Scientist: The target is a DUF1016 N-terminal domain-containing protein from Bacteroidales, possibly just one domain of it. The binder is a 91-residue minibinder.

Target sequence: MTDITQIQKPEYDAILRQAVAVIDRTRAMVATTICSAIGTAHWKIGKLLHDRKVESKHGSGVINRLSYDLTHRYPQMGVSPRNLWDMKKFYERFCDSEPKLRQTVAVFPWGHILTLMRKFGKDDNAILYYAQEIKKVVADEVEAFGKELPTSF

Starting binder: RRLRRDVRVQVGDDLLVIRPVLLDYDDGVQFALALVFVNNQFRSTVLDDVTRRGNILRAEVVVRYRGYTIRVRVRARADGDRLDAVYELRQ

Co-folded model of the target and the binder:
Amino acid sequence: MTDITQIQKPEYDAILRQAVAVIDRTRAMVATTICSAIGTAHWKIGKLLHDRKVESKHGSGVINRLSYDLTHRYPQMGVSPRNLWDMKKFYERFCDSEPKLRQTVAVFPWGHILTLMRKFGKDDNAILYYAQEIKKVVADEVEAFGKELPTSF
Amino acid sequence: RRLRRDVRVQVGDDLLVIRPVLLDYDDGVQFALALVFVNNQFRSTVLDDVTRRGNILRAEVVVRYRGYTIRVRVRARADGDRLDAVYELRQ
């Protein structure tokens, strides 16, 4: 007969499941935070290019020169002329949007938002819907890979 | 419908496991994703558009790693359950 002070398998399994849930939520939060910081940089550079009227006043030459200078300072940062242009388009696409939409798109990976903007244009509802659908697919496949978030949990 | 196929790519000492995933929704919307596992870490995916010609769906997904570019080209039959994938590695 089991002593009531001994932990039973169902009780232990409940503790384990709860601990796993805490760890999974924490890993998702770290990933969201990284995406948000990167999205903030893209937004701010896009706003800078927009506010300085880079394409209107200086044409594409300024973006090409800026890409060259930034790449030399930050190799591997992905500051190609196309990506700088896309940062400007990102800011312009969402600068007048509802704050909720802007907050929502800021947490998705950069490549996802670029593809959704190209595919759906001004259709905010489609962008939000498919961003969430793709997020679900990524989460499912990450679980299948046994993804490791930062080891310094 | 979701189709996937793993592709293994050696870059220096690192082995990348790339899983291109093709999504085909009933309303005709399609996406291609790449999920990358390397050095016990999982990285974000890159989305590309899917093209359809008749019963064949095609997509290209681009992965960048340590200065290299890996282009993964995928093909599937619209009525099939198999994803074919090939890759090209460039610096």

Where is the site?

Colleague: It is mostly helical. Target residues L116, F120, Y130, I134, V137, V138, V142 and F145 offer a hydrophobic surface, with charged residues such as K119 and E141 alongside. The binder lays its strands across it. All structures and outcomes here are computational predictions, not measurements.

Scientist: Each candidate puts a mutation into the best binder so far, the baseline. What does T69V do?

Colleague: It gives a predicted gain and becomes the baseline. Neither threonine nor valine at this strand 8 position steadily touches the target. Elsewhere, binder F37, N40 and T45 pick up target V142, L149 and V138 respectively, while binder F42 leaves target F145. Valine suits strands, so it may help indirectly, but the contacts don't establish a cause.

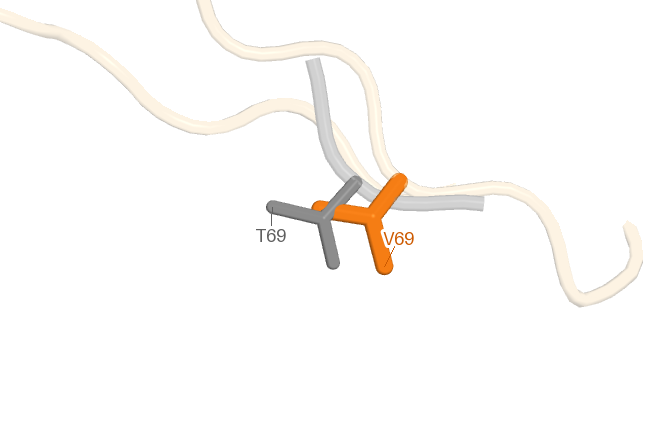
The binder mutation T69V, with the old side chain gray and the new one orange; target residues, blue in these close-ups, are too distant to be drawn here. Here and below, any dashes link polar atoms that lie close in one sampled model; only those that persist from model to model count as bonds in the text.

Scientist: What about D27E, in a binder loop?

Colleague: That is a predicted loss. D27 hydrogen-bonds to target Y130, whereas glutamate only grazes it. The charge is unchanged, so the extra length probably misplaces the carboxylate. Contacts also shift elsewhere, with binder F37 losing target V142.

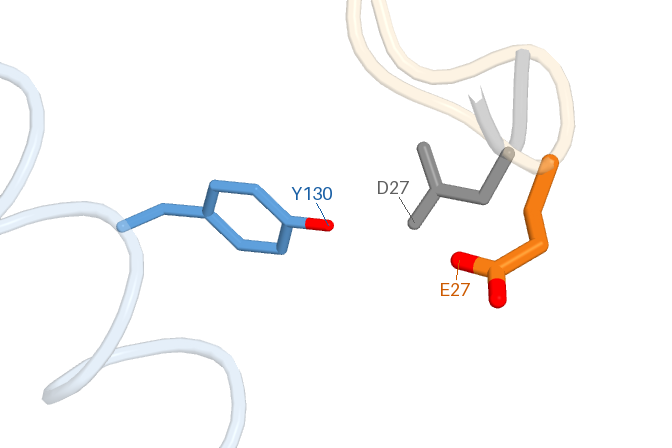
Binder D27E beside target Y130.

Scientist: And V21T on strand 3?

Colleague: The prediction is essentially unchanged, so valine stays. V21 rests against target E141, while the similarly shaped but more polar threonine has no steady contact. That packing appears to contribute little.

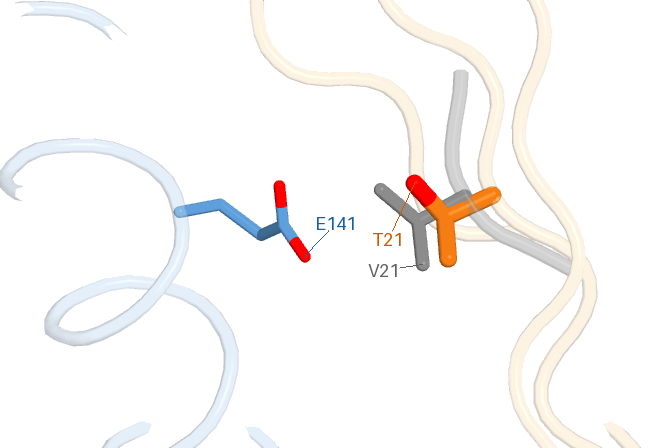
Binder V21T with target E141.

Scientist: How does L47T fare?

Colleague: It brings a predicted loss. On strand 5, L47 packs against target H112, T115 and I134, and its backbone hydrogen-bonds to T115. Threonine merely brushes T115. It is probably too short and polar to fill the space and hold the strand in place.

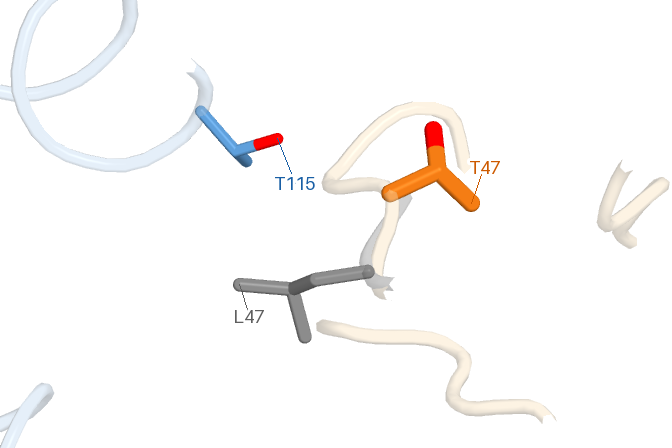
Binder L47T near target T115, with the old binder laid onto the new pose.

Scientist: What happens with D27G?

Colleague: A predicted loss results. Glycine has no side chain to bond with target Y130 and makes no steady contact, and binder L33 and L35 also lose packing. With glutamate falling short too, the likely requirement is a hydrogen-bonding group at aspartate's reach.

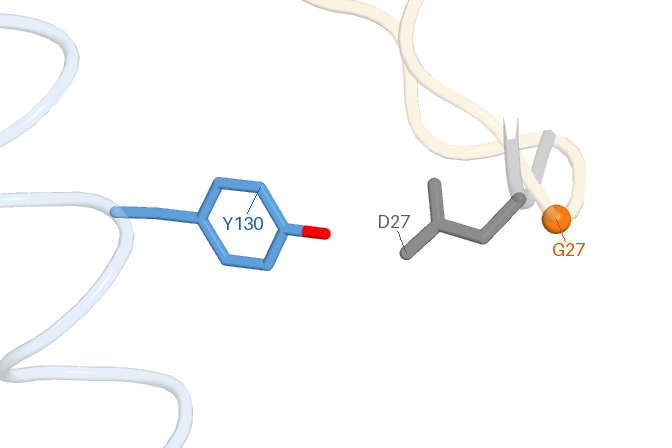
Binder D27G and target Y130.

Scientist: Does Q30I on strand 4 change anything?

Colleague: It is predicted to be neutral, and glutamine is kept. In the baseline Q30 hardly reaches target K119, and the same goes for isoleucine, so this side chain seems peripheral.

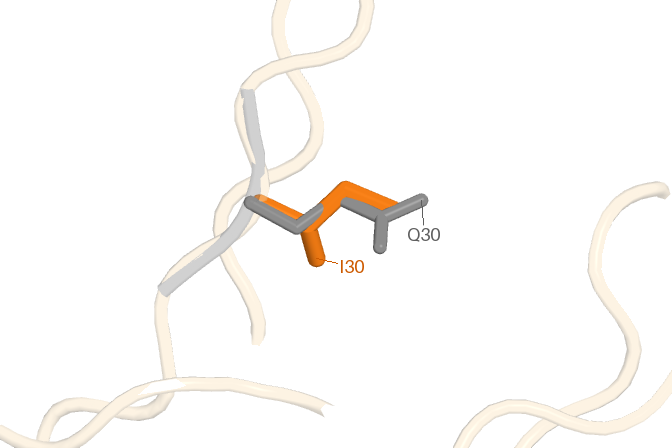
Binder Q30I, with no target residue near enough to draw.

Scientist: Suppose the mutation is L23Y.

Colleague: The candidate comes out level with the baseline and isn't adopted. Leucine and tyrosine both pack on target V137 from strand 3. Binder R2 loses its salt bridge to target E141, while binder F42 gains a backbone hydrogen bond to target R27. There seems to be room for a ring, but no net reward.

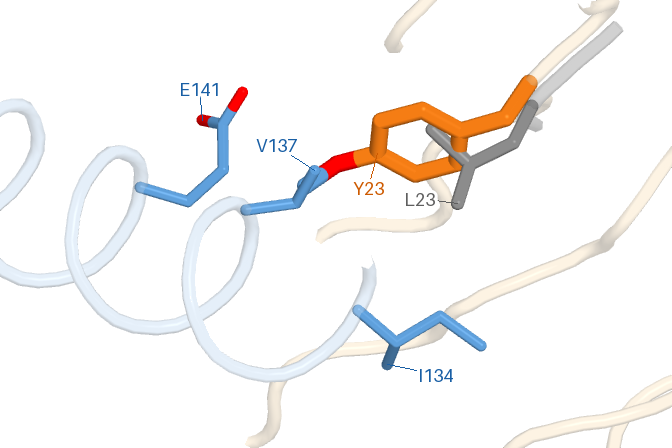
Binder L23Y with target I134, V137 and E141.

Scientist: What does F31D do?

Colleague: It produces a predicted loss. From strand 4, F31 nestles among target L116, K119, F120, Y130 and I134. Aspartate trades all that packing for a salt bridge with K119. The bridge probably cannot repay the cost of uncovering a hydrophobic patch and putting a charge beside it.

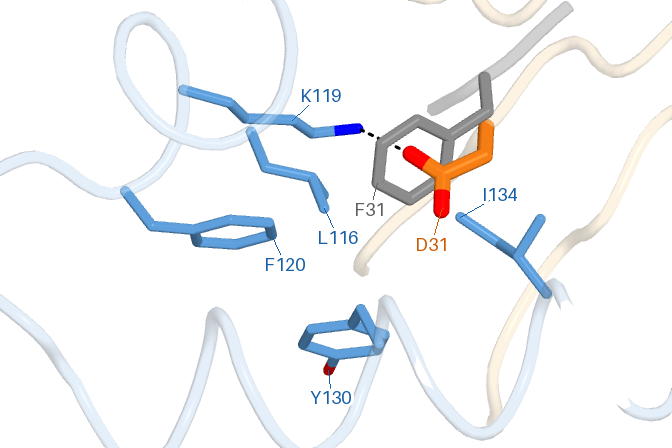
Binder F31D amid target L116, K119, F120, Y130 and I134.

Scientist: And R43A, on strand 5?

Colleague: There is no real predicted change. Neither arginine nor alanine holds a steady target contact. A salt bridge appears between binder D49 and target R118, without evident benefit.

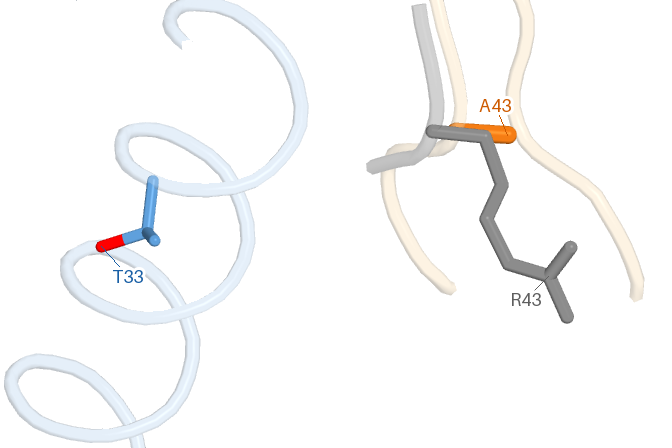
Binder R43A near target T33.

Scientist: How about R43T?

Colleague: Also a predicted draw, so R43 remains. Threonine likewise has no lasting contact, although binder N40 and F42 now reach target R27 and A31 respectively. The interface seems not to rely on this arginine's length or charge.

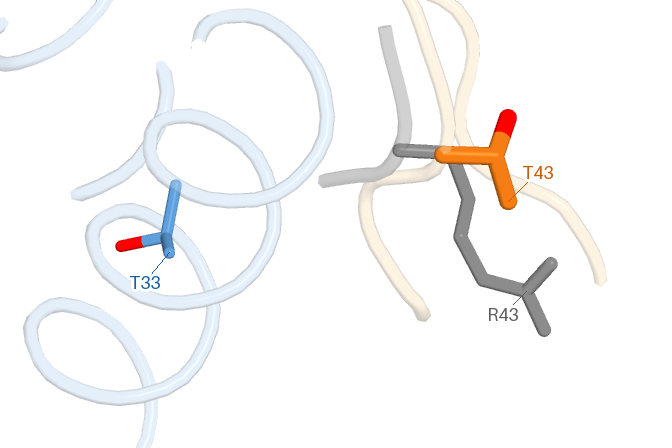
Binder R43T near target T33.

Scientist: What comes of L33F?

Colleague: A predicted loss. Both side chains pack on target V137 and V138 from strand 4, so the contacts don't explain it. The rigid, bulkier ring may simply fit less comfortably than leucine.

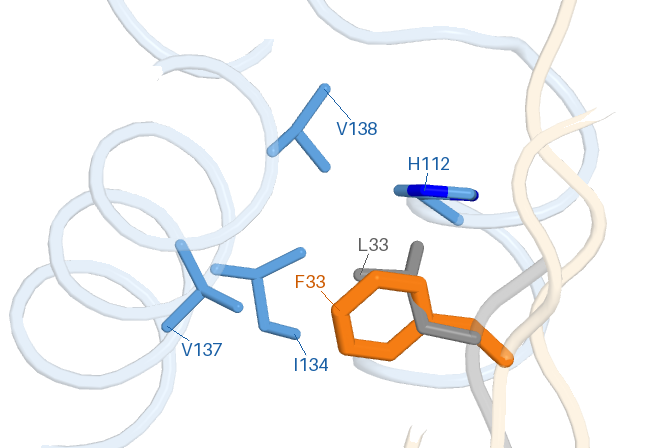
Binder L33F with target H112, I134, V137 and V138.

Scientist: And S44I?

Colleague: The prediction holds steady, and serine stays. Neither residue consistently meets the target from this strand 5 position, so the added hydrophobic surface apparently has nothing to cover.

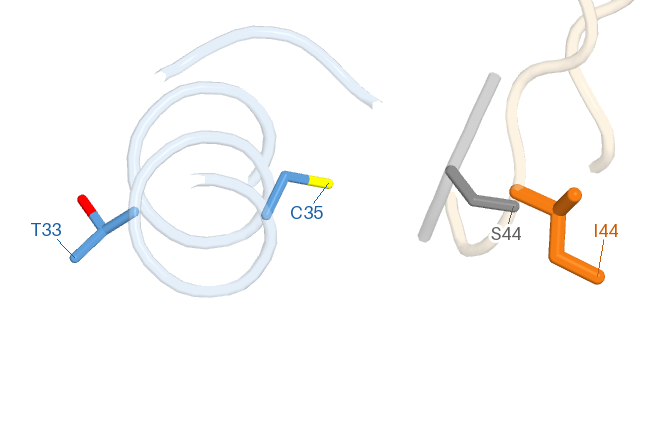
Binder S44I near target T33 and C35.

Scientist: What about D49L, in a loop?

Colleague: This is a predicted gain, and it joins V69 in the baseline. D49 forms a salt bridge with target K119, whereas leucine packs against K119 and T115. Binder F31 gives up its own K119 contact. Lysine has a long hydrocarbon stem, and covering that along with threonine's methyl group may be worth more than a charge pair competing with water.

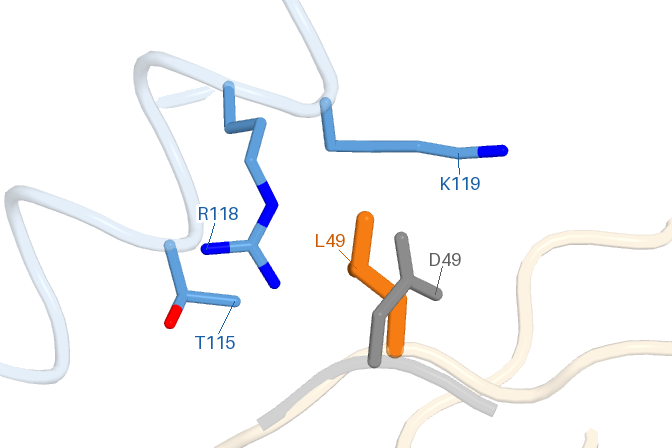
Binder D49L with target T115, R118 and K119.

Scientist: How does the charge reversal R19E go?

Colleague: It leaves the prediction about where it was, and arginine is retained. R19, on strand 3, forms salt bridges with target E141 and E148, while glutamate puts a like charge near E141. Binder D6 also stops crowding the similarly charged target E148, which might compensate. Alternatively, these charge pairs may just matter little.

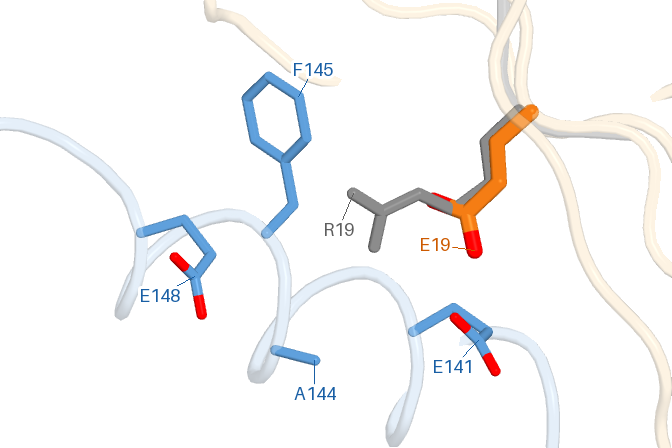
Binder R19E with target E141, A144, F145 and E148.

Scientist: And L23M?

Colleague: Neither a predicted gain nor a loss, so leucine stays. Methionine keeps leucine's contact with target V137 and adds I134, but binder R2 loses its bridge to target E141 and binder L47 loses target L116. As with tyrosine, the position seems tolerant of another large, mostly nonpolar side chain.

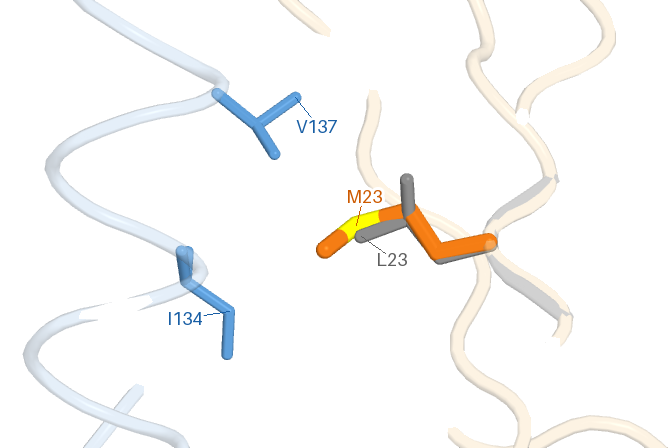
Binder L23M with target I134 and V137.

Scientist: Which design is best overall?

Colleague: The one carrying T69V and D49L. It shows a large predicted gain over the start, and its interface is modelled with confidence.

Final binder: RRLRRDVRVQVGDDLLVIRPVLLDYDDGVQFALALVFVNNQFRSTVLDLVTRRGNILRAEVVVRYRGYVIRVRVRARADGDRLDAVYELRQ

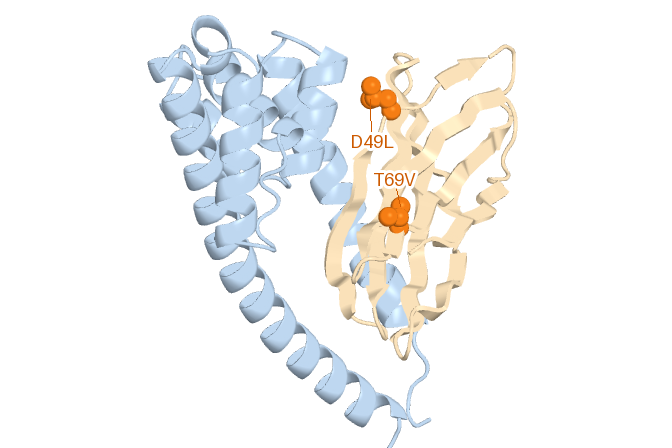
The final complex, with the target pale blue, the binder pale orange and the side chains that differ from the start as orange spheres.

Scientist: So what does this target want from a binder?

Colleague: The predictions favor well-fitted hydrophobic side chains. On the binder, that means phenylalanine at 31 against target L116, F120, Y130 and I134, leucine at 33 against V137 and V138, leucine at 47 against H112, T115 and I134, and leucine at 49 against T115 and K119. They also favor aspartate at 27 for its hydrogen bond to target Y130, and valine at 69, away from the interface. Binder L35, F37 and F42 cover the stretch from target V138 to F145, though no mutation tests them.

Binder positions 19, 21, 23, 30, 43 and 44 tolerate the substitutions tried. The predictions argue against lengthening or removing the side chain at 27, replacing the ring at 31 with a charge, enlarging 33 to phenylalanine, or making 47 small and polar.